User: The target is the ribonuclease P protein component from Alkaliphilus metalliredigens: MQSNNKLKKNQDFRMVYQKGRSMANKLLIIYIVNNNLEYNRIGFTVSKKVGNSVVRSRVKRLMKESYRLNEGKIKTSHDIVFIARPNCKESTYKEIESALLHLIRKMKLIS
The starting design is a 67-residue minibinder: QSEIKFSKEDLEFMEELAKEFLKSENGEGFDIDFKGRSLSEEDEQAILNLLRDFFEEIREYIKKLEQ

The predicted pose of the binder on its target:
Amino acid sequence: MQSNNKLKKNQDFRMVYQKGRSMANKLLIIYIVNNNLEYNRIGFTVSKKVGNSVVRSRVKRLMKESYRLNEGKIKTSHDIVFIARPNCKESTYKEIESALLHLIRKMKLIS
Amino acid sequence: QSEIKFSKEDLEFMEELAKEFLKSENGEGFDIDFKGRSLSEEDEQAILNLLRDFFEEIREYIKKLEQ
């Protein structure tokens, strides 16, 4: 059955993580754990694979703004990291905002 | 426990990121911003540690696949 495995481009790889929860969509990856504080701690991560310094600064700014404008909807007491995927290079603010909110909703972080 | 679900393309991307992050001392070379004015240096380190934990899990998972 080697040929069947080689033909599947979107084969799912399933990990069991001991501490937290994670999910990806086309633009972003989220990873979260409960922190037992009364506030959230958030990281916004953009690797060099996303683009040059101008692109990375823009993407990071859009992710931060997306969170800031929507943080009133988001439950507290979590440590959260967002990781930008290369598709963010050409994404609009609305697309990044939609991707961020999608992950927040799927992770049951809407208050 | 939670389950992390990745496509092959996702996992290859994450593997490269994990290799780069874990070679750095503390995320140097990554553009990382933190939410909020007033976060302490300790709070920022906690987020960097969380990111390190995530990438270590990715690398361990990939190591098992290669066995």
Where does it sit?

Reply: Binder strand 1 runs along target F13 to Y17, and strand 2 pairs with target I42 and F44, beside the basic R56, K60 and K64. Binder helix 1 reaches target I29, R85 and P86, while helix 2 crosses target Y31, R41 and V81. Every structure and outcome here is a computed prediction, not a laboratory measurement. Each mutant is compared with its parent, the best design so far.

User: What does D31L do?

Reply: Binder D31, in strand 2, forms a salt bridge with target R56. The mutant ranks lower and is dropped. Leucine only grazes target F44, T45 and K60, so it probably gives up a charge pair for little packing.

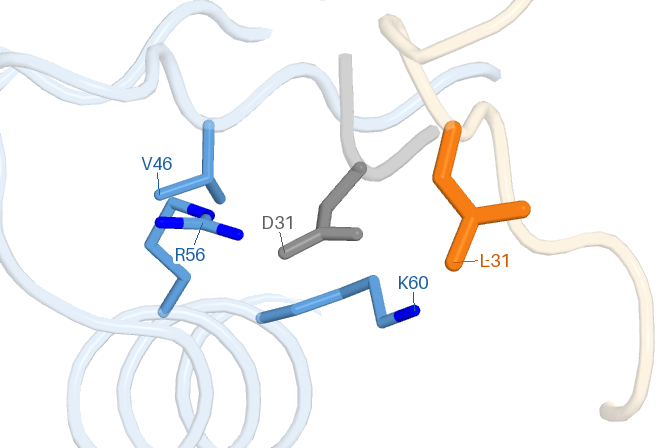
D31L beside target V46, R56 and K60, with the old side chain gray, the new one orange and target residues blue. Only one of the repeated predictions is pictured each time, with dashes for its possible hydrogen bonds; the text goes by what most predictions agree on, which may be fewer bonds.

User: And D10E?

Reply: Binder D10, in helix 1, pairs with target R85. The substitution is predicted to be advantageous, and this mutant becomes the parent. Glutamate keeps the salt bridge and also touches target A24, plausibly thanks to its longer reach.

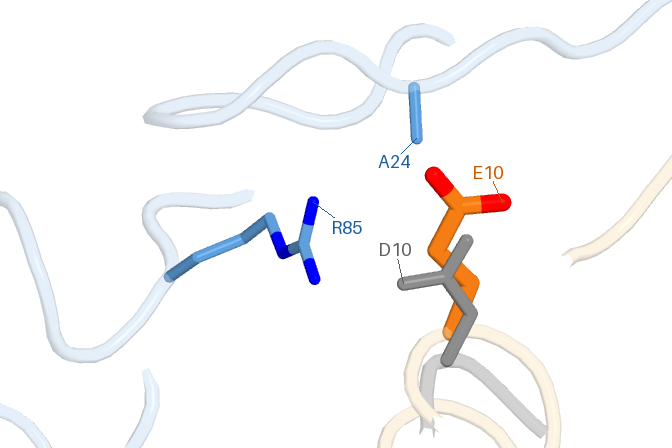
D10E with target A24 and R85.

User: What about E10A with K35Y?

Reply: Binder E10 contacts target A24 and R85. Binder K35, in strand 2, pairs with the backbone of target I42 and touches F44 and Y67. The mutant ranks higher, so both substitutions carry forward. Alanine loses the salt bridge, but tyrosine adds packing against target K64, R68 and E71, and a hydrogen bond to E71. A broad, uncharged ring may suit that helix face, though neither substitution is tested alone.

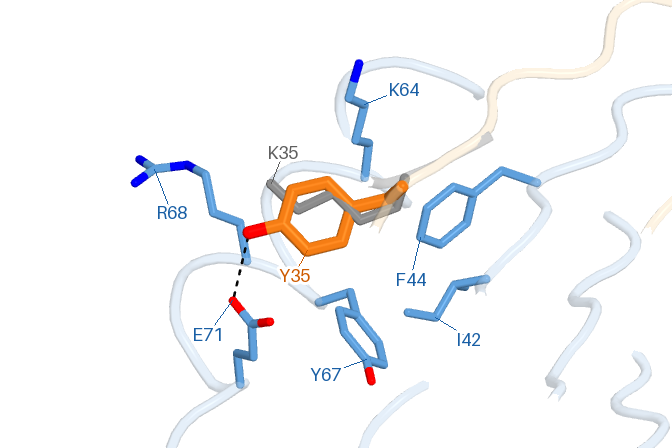
K35Y among target I42, F44, K64, Y67, R68 and E71.

User: How do L39H and F54V fare?

Reply: Binder loop residue L39 rests on target R41, and F54 in helix 2 meets target Y17, I29, Y31 and I83. The pair is predicted to be tolerated, with no gain, so the parent stays. Histidine finds no lasting contact, and valine retains only target Y17 and Y31. The contacts do not explain why these losses cost so little.

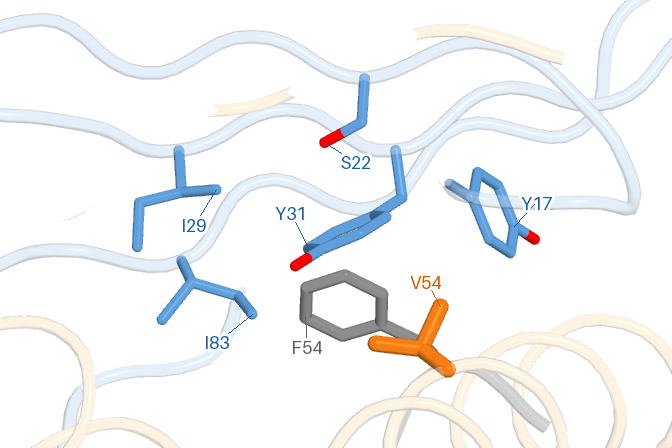
F54V with target Y17, I29, Y31 and I83.

User: What happens with D31L, D43I and Y61D?

Reply: Binder D31 now forms salt bridges with target R56 and K60. In helix 2, D43 pairs with target R41, and Y61 lies against target F13, R14 and M15. This mutant ranks far lower and is discarded. It cannot be placed reliably on the target, so its contacts are unknown. Removing two acidic partners and an aromatic ring together may be too much.

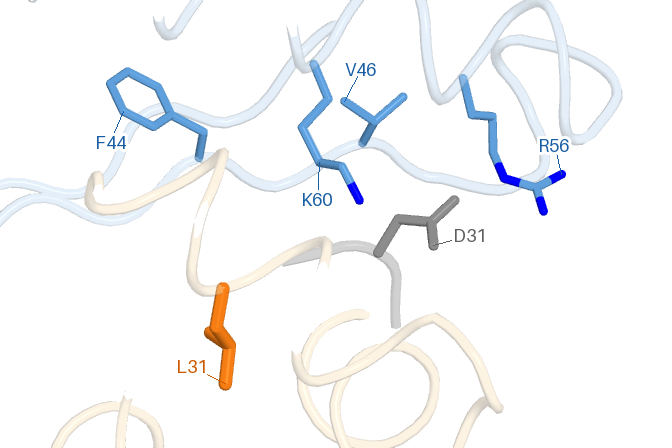
D31L, laid onto the parent's pose, near target F44, V46, R56 and K60.

User: And K5N with D33E?

Reply: Binder K5, in strand 1, touches target D12 and the like-charged R14. Binder D33, in strand 2, pairs with the backbone of target F44 and the charge of K60. The ranking is about unchanged, and the parent stays. Asparagine still touches target D12, while glutamate keeps the backbone bond and moves its salt bridge to target K64, apparently an even trade.

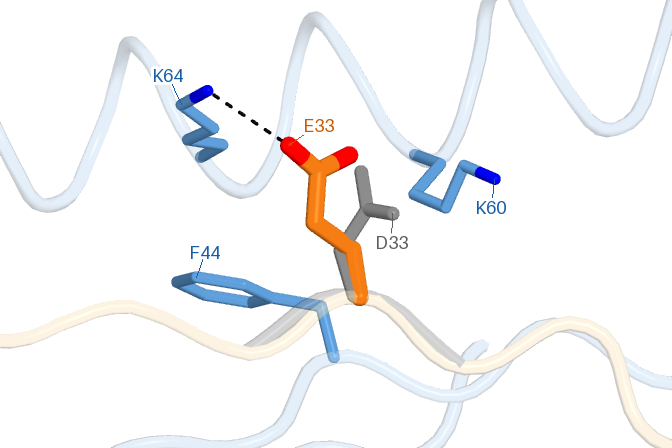
D33E with target F44, K60 and K64.

User: What of F6I, Y35K and I58E?

Reply: Binder loop residue F6 touches target Y17 and S22 to A24, Y35 lies against the target helix around Y67, and I58 in helix 2 meets target M15. The combination is predicted to be severely damaging and is dropped. The binder shifts: isoleucine has no stable contact, lysine holds only target I42, and glutamate hydrogen-bonds to target Y17. Lost aromatic packing is a likely contributor.

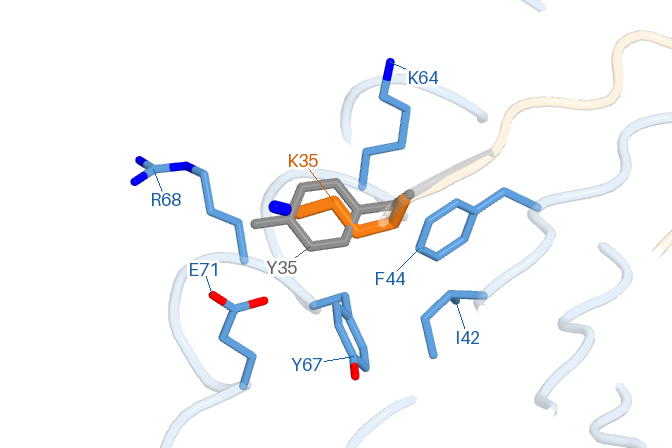
Y35K beside target I42, K64, Y67, R68 and E71.

User: What does K5F do alone?

Reply: Binder K5 sits against target D12 and R14. The mutant ranks level with the parent, which is retained. Phenylalanine touches the same residues without the positive charge, suggesting that repulsion from target R14 matters little.

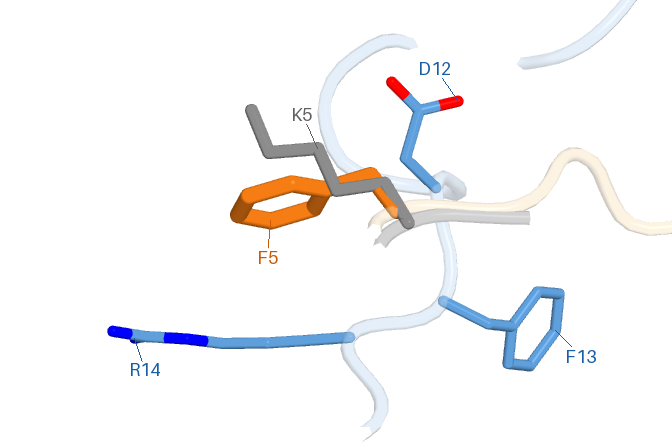
K5F with target D12, F13 and R14.

User: How about I47Y, D53Q and F54L?

Reply: All lie in binder helix 2. I47 touches target R41, I42 and D79, D53 pairs with target K19, and F54 covers the patch around target Y31. The result is computed to be neutral, so none is kept. In a shifted pose, tyrosine hydrogen-bonds to target G43, F44 and T45, glutamine to target Q18 and Y31, and leucine touches only target Y31. New polar contacts may offset lost packing.

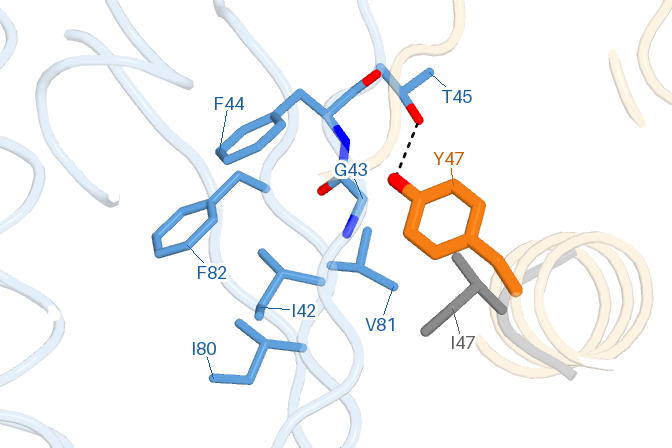
I47Y near target G43, F44, T45 and V81.

User: And I32M with Y35V?

Reply: Binder I32, in strand 2, only brushes target F44, T45 and K60, while Y35 spans from target I42 to E71. By the model, this mutant is less likely to bind, and the parent stays. Methionine gains packing against target G43, F44 and V81. Valine keeps the backbone pairing but misses target R68 and E71, which may outweigh that gain.

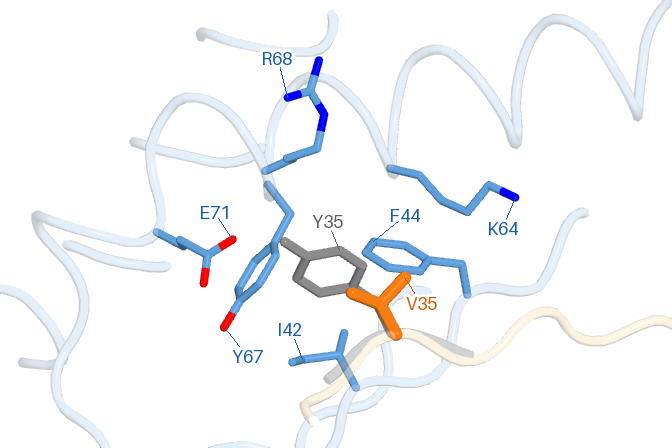
Y35V with target I42, F44, K64, Y67, R68 and E71.

User: What do S7K and L17K do?

Reply: Binder loop residue S7 skims target F13 and R85, and L17 in helix 1 touches target S47. The mutant is predicted to bind much more weakly and is set aside. K7 meets target F13, while K17 hydrogen-bonds to target T45 and V46 and touches S47 and I83. Extra positive charge against a basic target, partly beside nonpolar I83, may cost more than those bonds return.

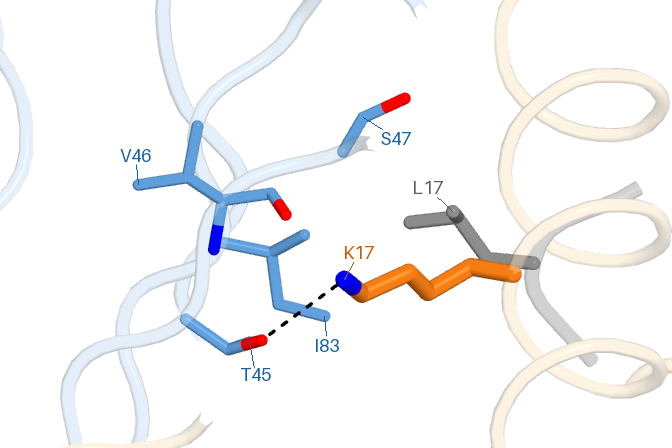
L17K among target T45, V46, S47 and I83.

User: What about D33E, E57I and Y61K?

Reply: Binder D33 pairs with target K60, E57 in helix 2 touches target Y17, and Y61 covers target F13 to M15. These are predicted to be tolerated, without displacing the parent. Glutamate switches to target K64, isoleucine grazes target Y31, and lysine makes no lasting contact. The ring of binder Y61 thus seems dispensable here.

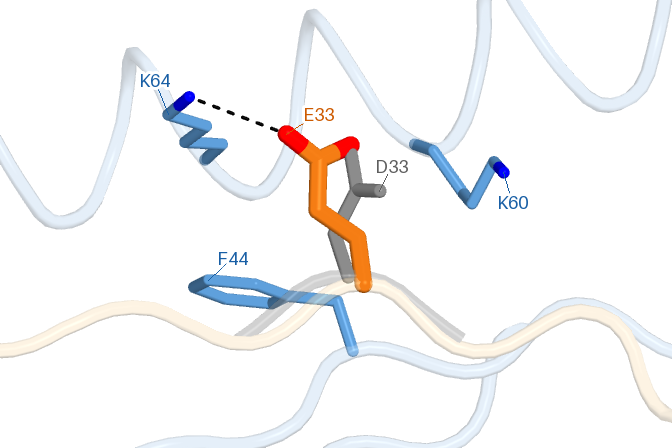
D33E beside target F44, K60 and K64.

User: And F13S with D43E?

Reply: Binder F13, in helix 1, nestles among target I29, S47, K49 and A84 to P86, while D43 pairs with target R41. The pair is computed to be unfavorable and is dropped. Serine scarcely reaches target P86, whereas glutamate keeps its salt bridge and adds a hydrogen bond to target Y39. The missing ring is therefore the likelier cause.

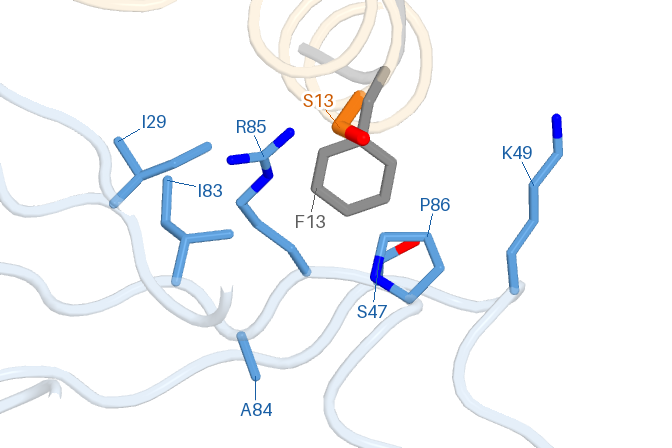
F13S with target I29, S47, K49, A84, R85 and P86.

User: How do I4K and F6I fare?

Reply: Binder I4, in strand 1, and F6 bond to the backbones of target M15 and F13 respectively, and both touch target Y17 and S22. The mutant ranks lower, leaving the parent in place. Lysine only skims target Q11 to M15, and isoleucine moves to target F13 and M15. Both backbone bonds disappear, which probably loosens this end of the binder.

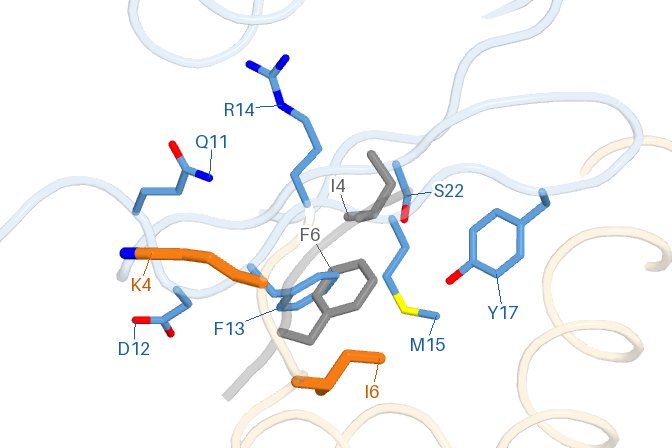
I4K and F6I near target F13, M15, Y17 and S22.

User: What happens with K5F, F6M and L51Q?

Reply: Binder K5 touches target D12 and R14, F6 bonds to the backbone of target F13, and L51 in helix 2 rests on target V81 and I83. The mutant is predicted to bind more tightly and becomes the parent. Strand 1 changes partners: binder F5 pairs with the backbone of target S22 and A24 and packs against M23, while binder E3 pairs with target G20 and S22. M6 touches target A24, and Q51 hydrogen-bonds to target T45. The new pairing and polar bond may both help, but K5F alone is neutral, so the credit belongs to the combination.

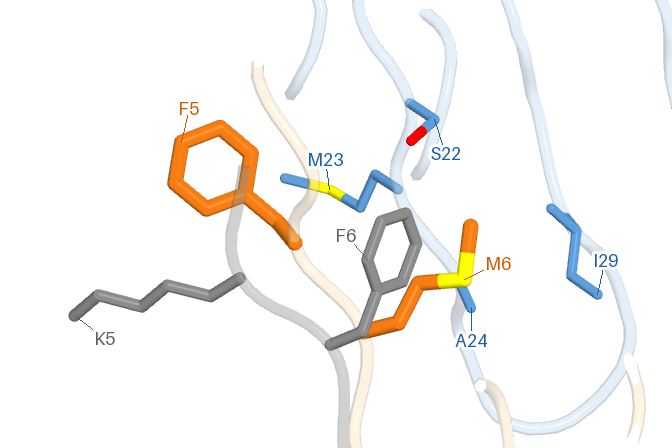
K5F and F6M, with the old binder laid onto the new pose, beside target S22, M23, A24 and I29.

User: What of D31N, Y35L and N49A?

Reply: Binder D31 pairs with target R56 and the V46 backbone, Y35 holds target I42 and the adjoining helix, and N49 in helix 2 has no stable contact. This set is computed to be strongly unfavorable and is discarded. Asparagine hydrogen-bonds to target K60, leucine touches only target I42 and Y67, and alanine remains out of contact. Strand 2 loses backbone bonds at both substituted positions, a plausible reason for the fall.

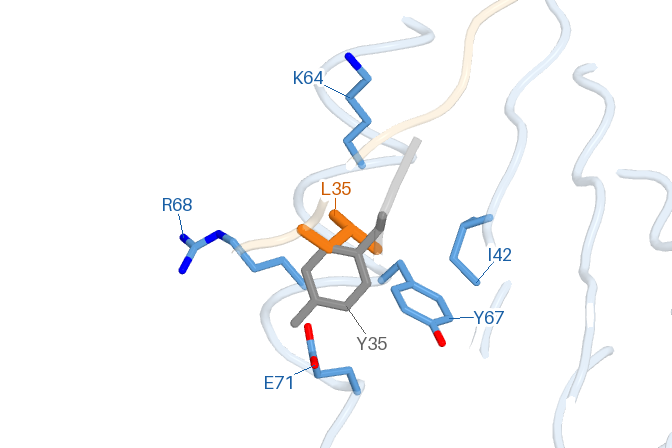
Y35L, with the old binder laid onto the new pose, near target I42, K64, Y67, R68 and E71.

User: And D33E with E57I?

Reply: In this parent, binder D33 pairs with target K64, and E57 hydrogen-bonds to target Y31. The ranking hardly moves, so neither is kept. Glutamate forms salt bridges with target K60 and K64, while isoleucine loses the hydrogen bond. The effects may cancel, or both may be small.

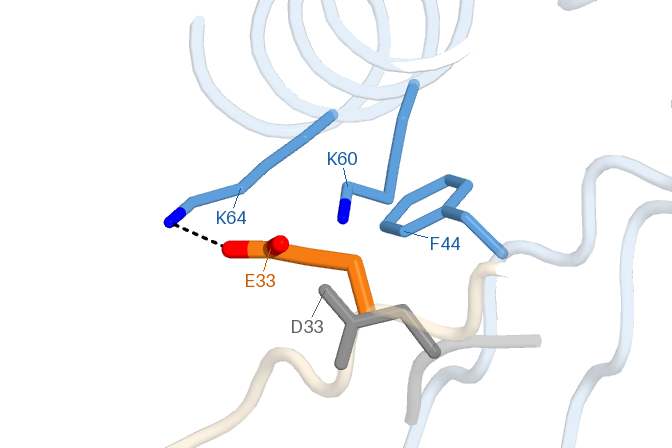
D33E near target F44, K60 and K64.

User: How about E16M and F54M?

Reply: Binder E16, in helix 1, forms a salt bridge with target K49, and F54 touches target S22, I29, Y31 and I83. The mutant is about as likely to bind, by the model, and the parent stays. M16 still lies against target K49, and M54 against target Y31 and I83, so flexible nonpolar chains appear adequate.

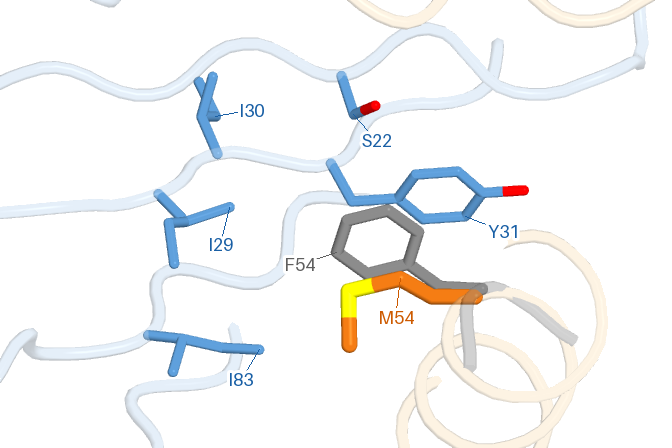
F54M with target S22, I29, Y31 and I83.

User: What do D33E, R37P and D53E do?

Reply: Binder D33 pairs with target K64, loop residue R37 touches target Y39, and D53 just brushes target R14. They are predicted to be tolerated but bring no gain, and are not kept. E33 and P37 preserve their predecessors' contacts, and E53 has no steady partner, which probably explains the similar ranking.

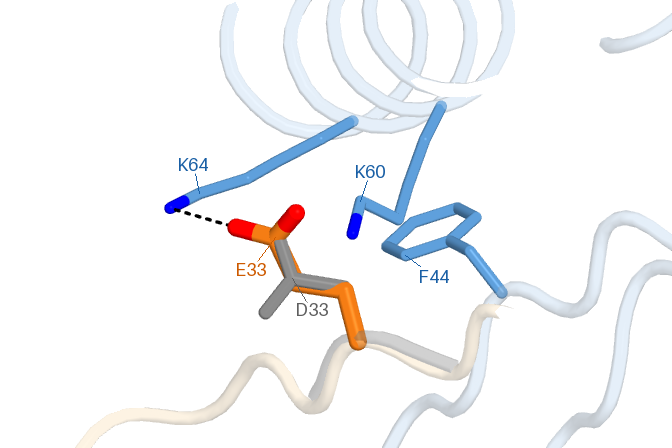
D33E alongside target F44, K60 and K64.

User: Which design is best overall, and what does this target want?

Reply: The best carries K5F, F6M, D10A, K35Y and L51Q, has a confidently predicted interface, and ranks far higher than the start: QSEIFMSKEALEFMEELAKEFLKSENGEGFDIDFYGRSLSEEDEQAILNLQRDFFEEIREYIKKLEQ

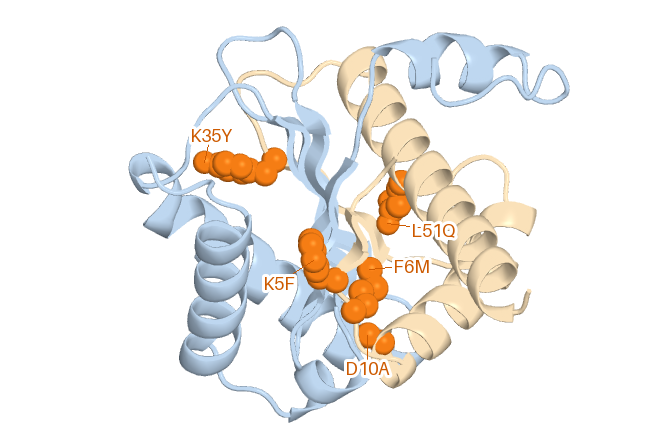
The whole final complex, with the target pale blue, the binder pale orange and side chains that differ from the start as orange spheres.

The predictions favor a binder strand paired with target I42, F44 and V46. It carries aspartate at 31 for target R56, either acid at 33 for target K60 or K64, and tyrosine at 35 reaching target R68 and E71. They also favor a ring at binder 13 against target I29 and P86. Binder F5, M6 and Q51 are favored together, with strand 1 along target G20 to A24 and a hydrogen bond to target T45.

Binder position 54 accepts several nonpolar side chains, and 16, 37, 39, 53 and 57 appear permissive. The predictions argue against leucine at binder 31. From combined substitutions only, they also disfavor replacing binder Y35, shrinking F13, isoleucine at 6, and lysine in place of nonpolar I4 or L17.